The target is a 2'-5' RNA ligase family protein from a Chloroflexota bacterium.

Target sequence: MVQRMLALVPDEQARAQIDLVRALYDREQVDATPPHIPLTEEFDDHYGLDDLEQMLEVILGLFHPFMLELGAPQSWYDDGQHLLQMVAEQGAEDAQRISSIVYRDLYPEQAPDALIRSRSPLERTALTVGRFRREAEAVSAAEALAAQRYFLVVTHVGVFDAVEQSEGAAAWSLRRSLPLGSMMADF

Starting binder sequence: MFDVEKFSEKQREKLIEKIIDFAEIFHRYGPKSGDPNVDAFFDAVKKVSKDNSPASMAALLKIFLAFLQ

A model of the two together, with the target as the first chain:
Amino acid sequence: MVQRMLALVPDEQARAQIDLVRALYDREQVDATPPHIPLTEEFDDHYGLDDLEQMLEVILGLFHPFMLELGAPQSWYDDGQHLLQMVAEQGAEDAQRISSIVYRDLYPEQAPDALIRSRSPLERTALTVGRFRREAEAVSAAEALAAQRYFLVVTHVGVFDAVEQSEGAAAWSLRRSLPLGSMMADF
Amino acid sequence: MFDVEKFSEKQREKLIEKIIDFAEIFHRYGPKSGDPNVDAFFDAVKKVSKDNSPASMAALLKIFLAFLQ
């Protein structure tokens, strides 16, 4: 089975701005994984890429594109590292609804405790811009970025494959970019 | 999500075709079992396949949208 993740991918203008910060605070990731806002955890895909894409095109085709505001940075502890994350404010509900439909309808067995996990970090809609060993470093970087905001128009959802790595944080390769709103397109 | 009631007839027919394709994949590889909402969805698909009437298509659209809620 292939390990995948669904995530929002910033447009090129926003990516350029975000990568300036990632080059400072997330150097190992800036060239390994494009900036992204996870909608799911890593999941096992039993449909296969083409069939999953076909199913997602129907679901995503019924959603309006939406604006996502990534707000003030916050630190978040995860698996031995302090992450610096830009947390969604406007648009978080739209993103979380897509995530909920994917888990509930397409992969319910991979999210059995996910209903309880509504308070888990993976229920957050956030963009990681930094990784630090020490909390004080993450807090200091958050203070440096306190006024930073990113405003994205979300028009696509990315399907990512996990990339095998011997060391470091997981890396992800974008395999598909699927449009929102396609069911209203003129034929 | 879009308001499907505002779709043109052509847009609804296209969506129905996509939902039928979705249902074939979901039947083959989707979660197995006993969920009454999934059963209702497959029953609605079968009715469109047999009847292909405006009423059966409207029923399938309603059930599919409820399935996504």

All structures and effects on binding described here are computed predictions, not measurements.

## Mutant 1: M1L and K14R

Problem: Binder M1 lies against target L62 and F63, while binder K14, in the first helix, has no lasting contact with the target. What do M1L and K14R do together?

Solution: The mutant ranks better and becomes the working design. L1 keeps both contacts and also reaches target R97. R14 forms a salt bridge with target E57, hydrogen bonds to the backbone of S182 and rests on F187. Either mutation could be responsible.

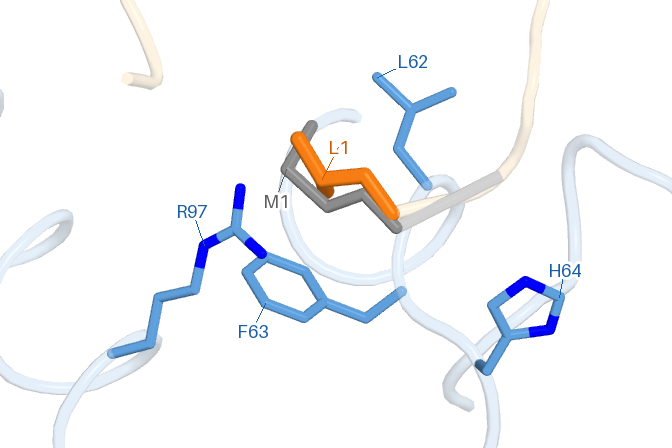
M1L beside target L62, F63, H64 and R97, with the old side chain gray, the new one orange and target residues blue. Dashes in these pictures mark polar contacts in a single prediction; some don't hold up in repeat predictions, and the text doesn't count them.

## Mutant 2: F2Y

Problem: Binder F2, in the N-terminal loop, makes a backbone hydrogen bond with target L62 and packs against L62, F63, H64, G181 and M184. How does F2Y fare?

Solution: It ranks about the same and is not kept. Y2 makes the same contacts, and its added hydroxyl appears to find no partner.

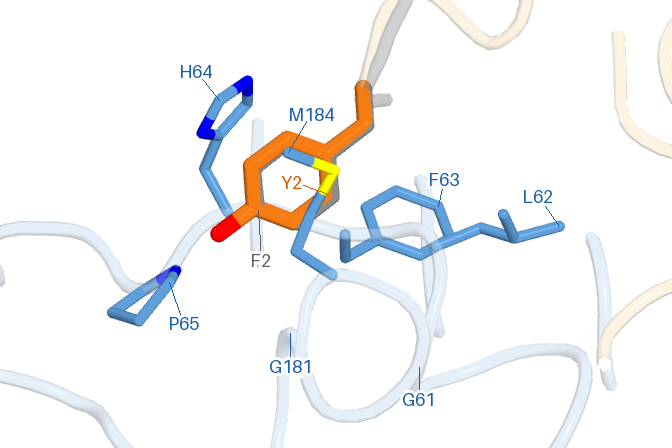
F2Y with target residues including L62, F63, H64 and M184.

## Mutant 3: Y29N

Problem: Binder Y29, in the first helix, packs on target Y47 and hydrogen bonds through its backbone to H46. What happens when Y29N removes the ring?

Solution: Predicted binding is essentially unchanged, so Y29 stays. N29 preserves both interactions, and binder R28 gains a salt bridge with target D51. A backbone hydrogen bond needs no particular side chain, which may explain the tolerance.

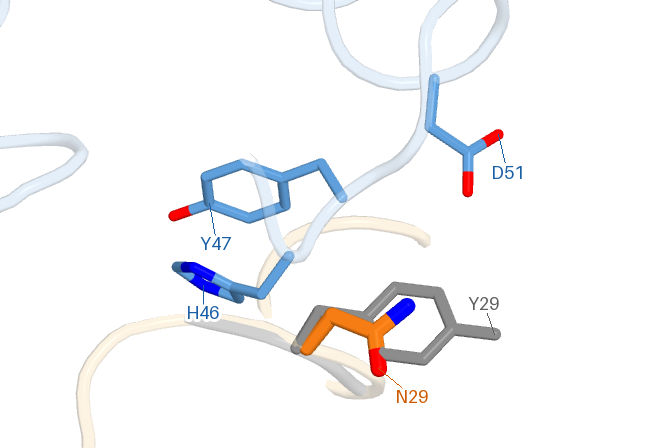
Y29N near target H46, Y47 and D51.

## Mutant 4: Q11V

Problem: Binder Q11, in the first helix, hydrogen bonds to target D186 and the backbone of M184. What is the effect of Q11V?

Solution: The result is a large predicted loss, and the mutant is dropped. It cannot be placed reliably on the target, so its contacts are unknown. Valine is shorter and has no amide, so it presumably cannot replace these bonds.

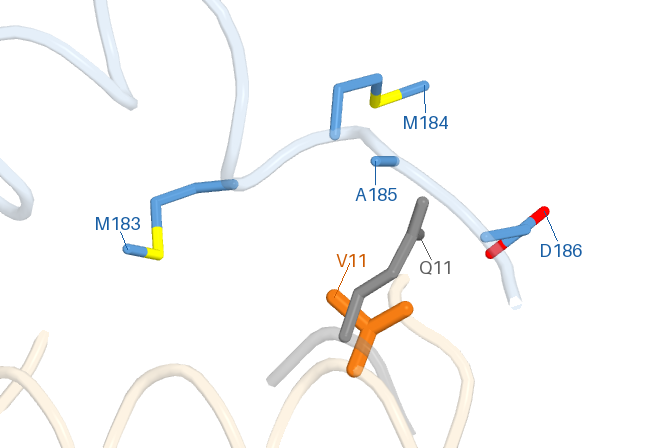
Q11V, laid onto the working design's pose, near target M183, M184, A185 and D186.

## Mutant 5: Y29F

Problem: Y29F keeps the binder ring that lies against target Y47 but removes its hydroxyl. Does the ranking move?

Solution: It barely moves, and the working design stands. F29 retains the Y47 contact and the backbone bond to target H46, suggesting that the hydroxyl adds little in this design.

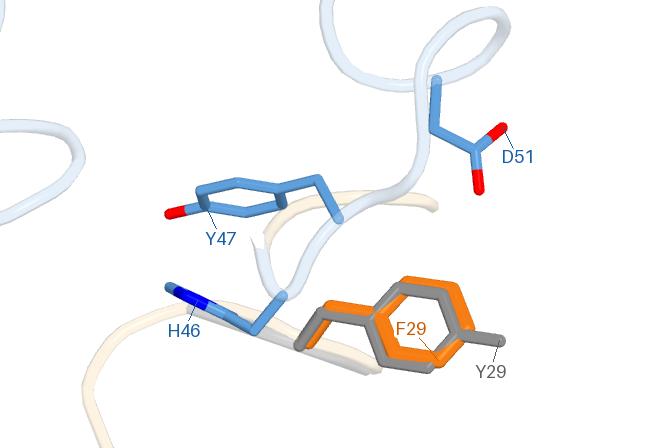
Y29F near target H46, Y47 and D51.

## Mutant 6: F22I and F26Q

Problem: In the binder's first helix, F22 covers target M55, V58, I59 and L106, and F26 also rests on M55. What follows from F22I with F26Q?

Solution: The pair is predicted to weaken binding greatly and is discarded. I22 reaches only target M55 and V58, while Q26 just grazes M55 and D105. Binder R14 also loses target S182 and F187, and binder K18 loses M183. A smaller side chain and a polar one probably cover this hydrophobic patch poorly, though their effects cannot be separated.

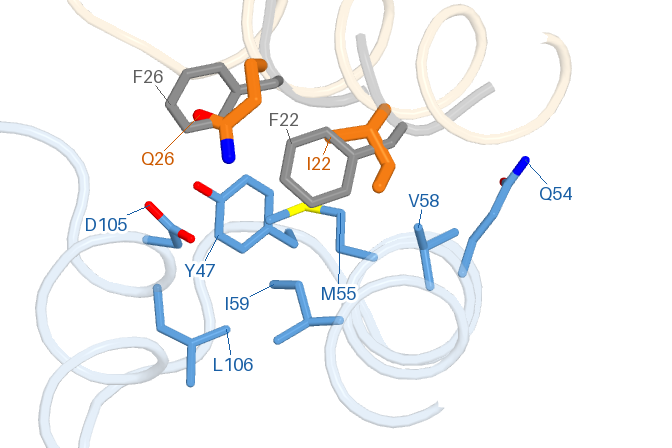
F22I and F26Q with target residues including M55, V58, I59, D105 and L106.

## Mutant 7: I19Y and F26W

Problem: On the same helix, binder I19 only brushes target V58, and F26 packs on M55. How does the design respond to the larger rings of I19Y and F26W?

Solution: It ranks far worse, and neither mutation is kept. Y19 packs on target V58 and M183, and W26 stays on M55. However, binder L1 loses target R97, and binder F7 loses L62 and M183. Extra bulk at either position may shift the binder enough to loosen its N-terminal loop.

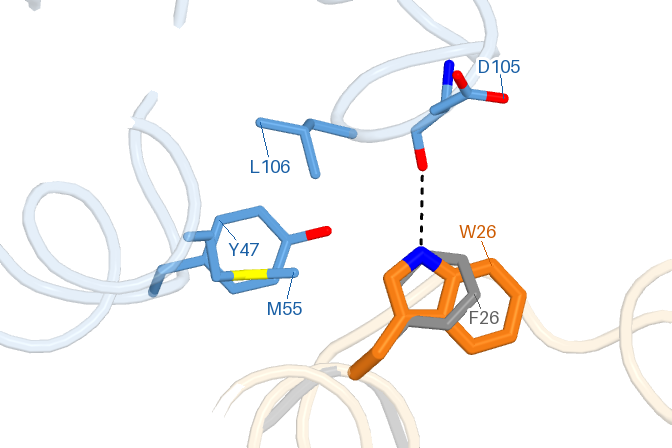
F26W near target Y47, M55, D105 and L106.

## Mutant 8: I25Y

Problem: Binder I25 sits helix against helix with target D51, Q54 and M55. What does I25Y do there?

Solution: A large loss is predicted, so I25 remains. The mutant has no dependable pose from which to read contacts. One plausible reason is that tyrosine is too long for the gap between the helices.

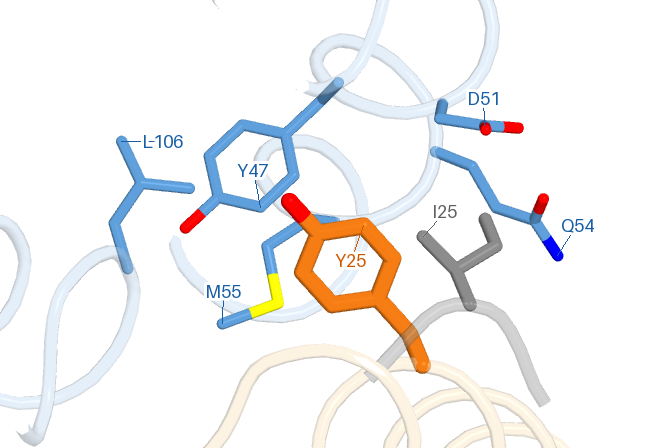
I25Y with target Y47, D51, Q54, M55 and L106.

## Mutant 9: L15F

Problem: Binder L15, in the first helix, packs against target L62 and M183. How does L15F compare?

Solution: L15F is predicted to weaken binding and is set aside. F15 keeps both contacts and adds target V58, but binder L1 loses target R97, binder F7 loses L62, and binder R14 loses its bond to S182. The ring seems to gain its contact by displacing other parts of the binder.

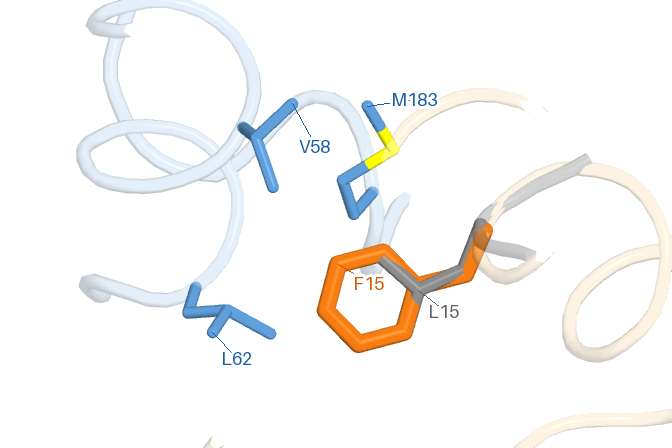
L15F against target V58, L62 and M183.

## Mutant 10: F2Y and R14N

Problem: Binder F2 lies on the target patch around L62, and binder R14 engages target E57, S182 and F187. What happens when F2Y is combined with R14N?

Solution: There is no clear predicted gain or loss, and the working design is unchanged. Y2 again matches the contacts of F2, while N14 keeps only target F187. Since F2Y alone was neutral, the salt bridge and hydrogen bond of R14 appear dispensable, which cautions against crediting them for the first mutant's gain.

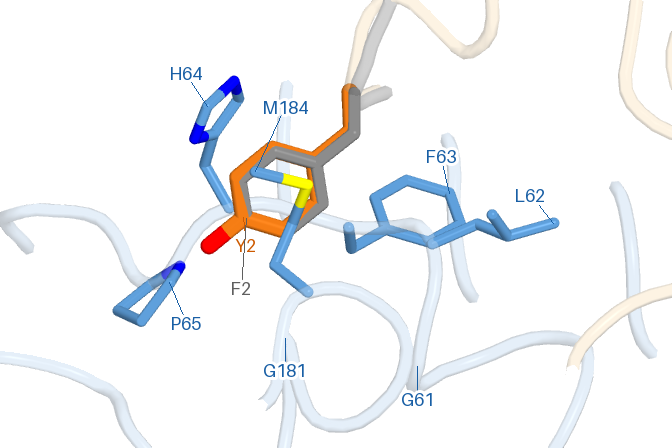
F2Y with target residues including L62, F63, H64 and M184.

## Mutant 11: F7I

Problem: Binder F7, in the N-terminal loop, spans target L62, M183 and M184. What is predicted for F7I?

Solution: The mutant ranks worse, so F7 stays. I7 touches only target M184, and binder R14 comes away from target F187. Isoleucine is hydrophobic too, but it probably lacks the reach to bridge these two stretches of the target.

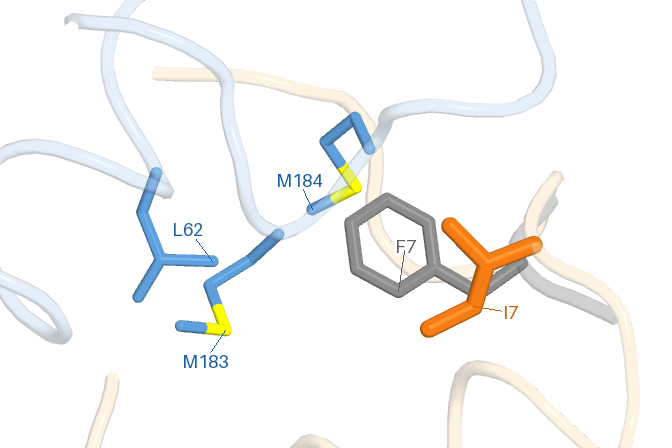
F7I near target L62, M183 and M184.

## Mutant 12: F2L

Problem: F2L replaces the binder ring lying on target L62, F63, H64, G181 and M184 with an aliphatic side chain. What is the result?

Solution: It ranks level with the working design and is not adopted. L2 keeps all of that packing and the backbone bond to target L62, and binder L1 adds a backbone bond to target H64. A sizeable hydrophobic group seems sufficient here, with or without a ring.

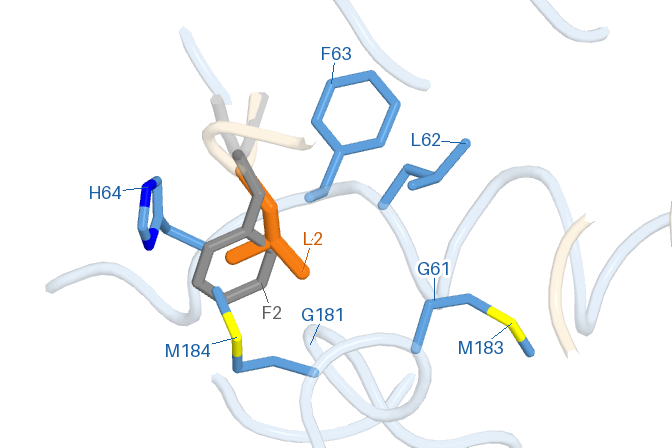
F2L with target residues including L62, F63, H64 and M184.

## Mutant 13: Y29R

Problem: Binder Y29 contacts target H46 and Y47, with the acidic D51 nearby. How does the positive charge of Y29R affect the design?

Solution: Predicted binding holds steady, and Y29 is retained. R29 keeps the old contacts, adds a hydrogen bond to the backbone of target H46 and forms a salt bridge with D51, as does binder R28. The new bonds bring no evident benefit, perhaps because water competes well for these groups.

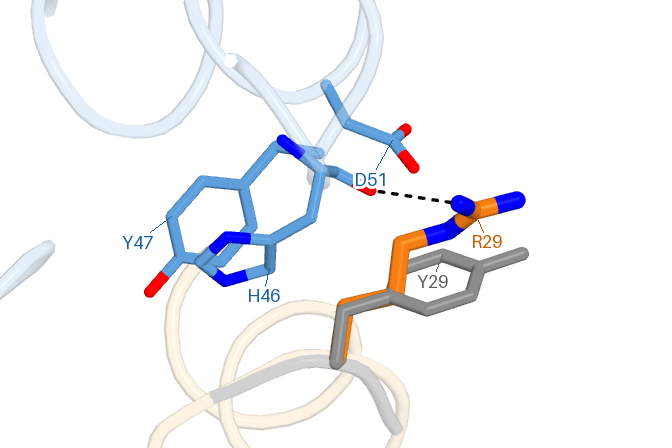
Y29R near target H46, Y47 and D51.

## Mutant 14: L1N and F22Y

Problem: Binder L1 touches target L62, F63 and R97, and binder F22 covers target M55, V58, I59 and L106. What do L1N and F22Y do together?

Solution: They bring a large predicted loss and are dropped. N1 has no stable contact, and binder F2 loses target F63, H64 and its backbone bond to L62. Y22 gives up target L106 and hydrogen bonds to D105. Binder K18 and R28 pick up target E57 and D51, respectively. The loosened N-terminus is a plausible cause, but added polarity at position 22 may also contribute.

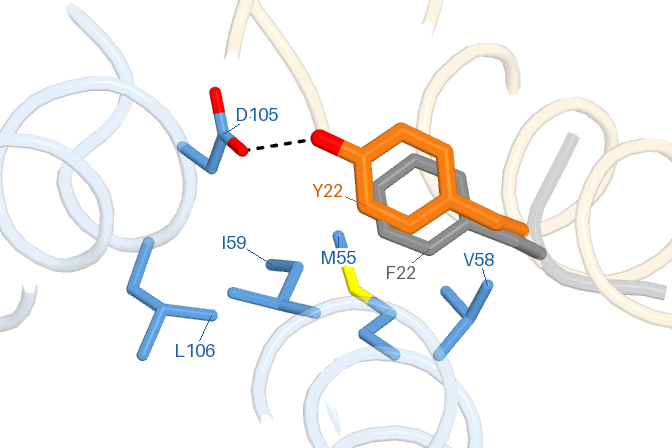
F22Y with target M55, V58, I59, D105 and L106.

## Mutant 15: L1K and F2K

Problem: Binder L1 and F2 both lie against target L62 and F63, with F2 extending to H64, G181 and M184. How does L1K with F2K rank?

Solution: It ranks far worse and is not carried forward. Neither lysine stays in contact with the target, binder F7 loses target M183, and binder R14 loses F187. Charged side chains probably favor water over this largely nonpolar surface, although the share of each mutation is unknown.

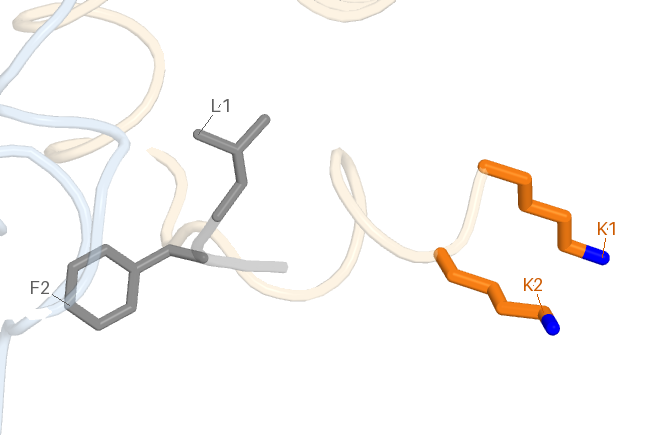
L1K and F2K, with the old binder laid onto the new pose and no target residue close enough to draw.

## Mutant 16: S56N

Problem: Binder S56, in the third helix, makes no regular contact with the target. What does S56N change?

Solution: The prediction is about the same, and S56 is left in place. N56 does not engage the target either, as might be expected of a mild polar swap away from the interface.

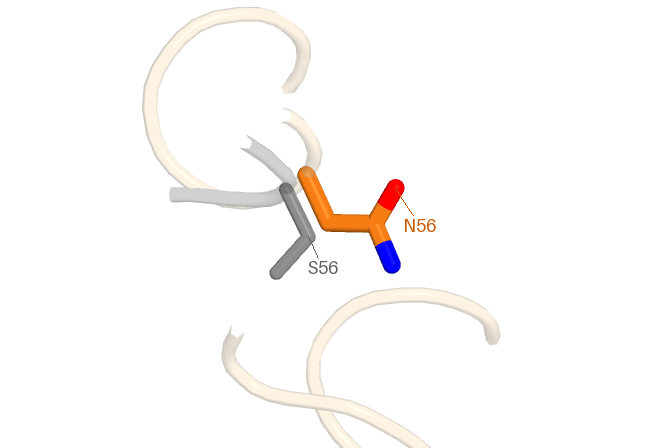
S56N, with no target residue close enough to draw.

## Mutant 17: F22E and Q69G

Problem: Binder F22 rests on target M55, V58, I59 and L106. At the binder's C-terminus, Q69 hydrogen bonds to target R97 and, through its backbone, to R104. What comes of F22E with Q69G?

Solution: Binding is predicted to weaken sharply, so both are discarded. E22 packs only on target M55 and sits close to the like charge of D105, while G69 scarcely reaches R97. Binder L1 loses target L62, and binder R14 and Y29 lose their bonds to S182 and H46, although R28 pairs with target D51. Lost packing and charge repulsion at position 22 are plausible causes, but Q69G may share the cost.

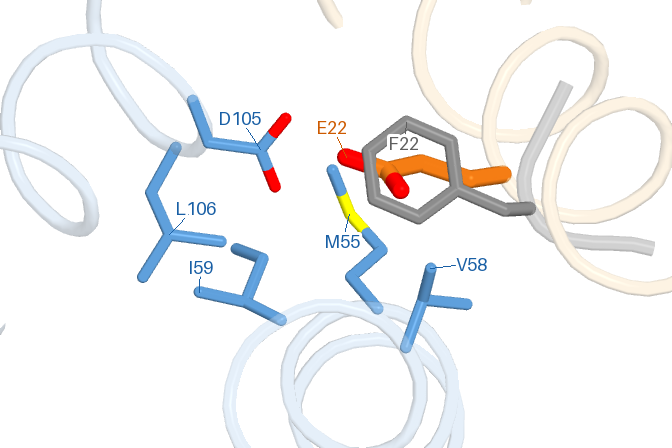
F22E with target M55, V58, I59, D105 and L106.

## Mutant 18: P31V

Problem: Binder P31, in the loop after the first helix, packs on target P108. What is the effect of P31V?

Solution: It gives a predicted gain and joins the working design. V31 packs on target Y47 instead. Binder Y29 trades its backbone bond to target H46 for packing on H46 and a hydrogen bond to the backbone of Y47. Removing proline may free the loop to settle against Y47. Binder R28 also pairs with target D51, but that bridge appeared in neutral and worse mutants too, so it is unlikely to explain the gain alone.

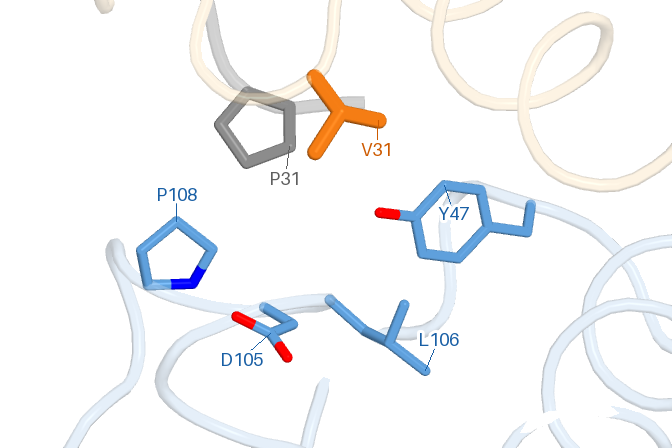
P31V with target Y47, D105, L106 and P108.

## The final design

The best design carries M1L, K14R and P31V. It ranks better than the start, and its interface is predicted with confidence.

Final binder sequence: LFDVEKFSEKQRERLIEKIIDFAEIFHRYGVKSGDPNVDAFFDAVKKVSKDNSPASMAALLKIFLAFLQ

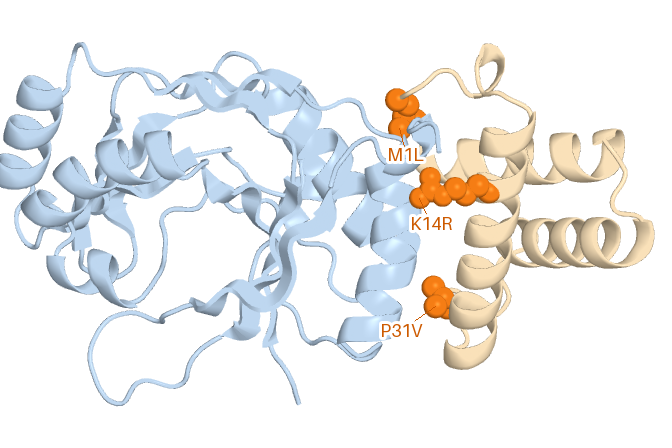
The whole final complex, with the target pale blue, the binder pale orange and the side chains that differ from the start as orange spheres.

## What the target wants

The predictions favor hydrophobic coverage of two neighboring target patches. Around target L62, F63, M183 and M184, they favor a nonpolar residue such as leucine at binder position 1, phenylalanine, tyrosine or leucine at 2, phenylalanine at 7 and leucine at 15. Beside this patch, binder Q11 supplies hydrogen bonds to target M184 and D186 and is best kept.

Around target M55, V58, I59 and L106, the favored binder residues are F22, I25 and F26, though positions 22 and 26 were only changed alongside other mutations. Binder F64 and L68 extend this packing but were not varied. In the binder loop near target Y47, valine is preferred to proline at 31. Binder positions 14, 29 and 56 are more forgiving, and salt bridges at 14 and 29 show no clear predicted benefit.

The predictions argue against extra bulk at binder positions 15 and 25, or at 19 and 26 together, and against shorter side chains at 7 and 11. They also disfavor the combinations that put polar or charged residues on the hydrophobic patches, including an acid next to target D105.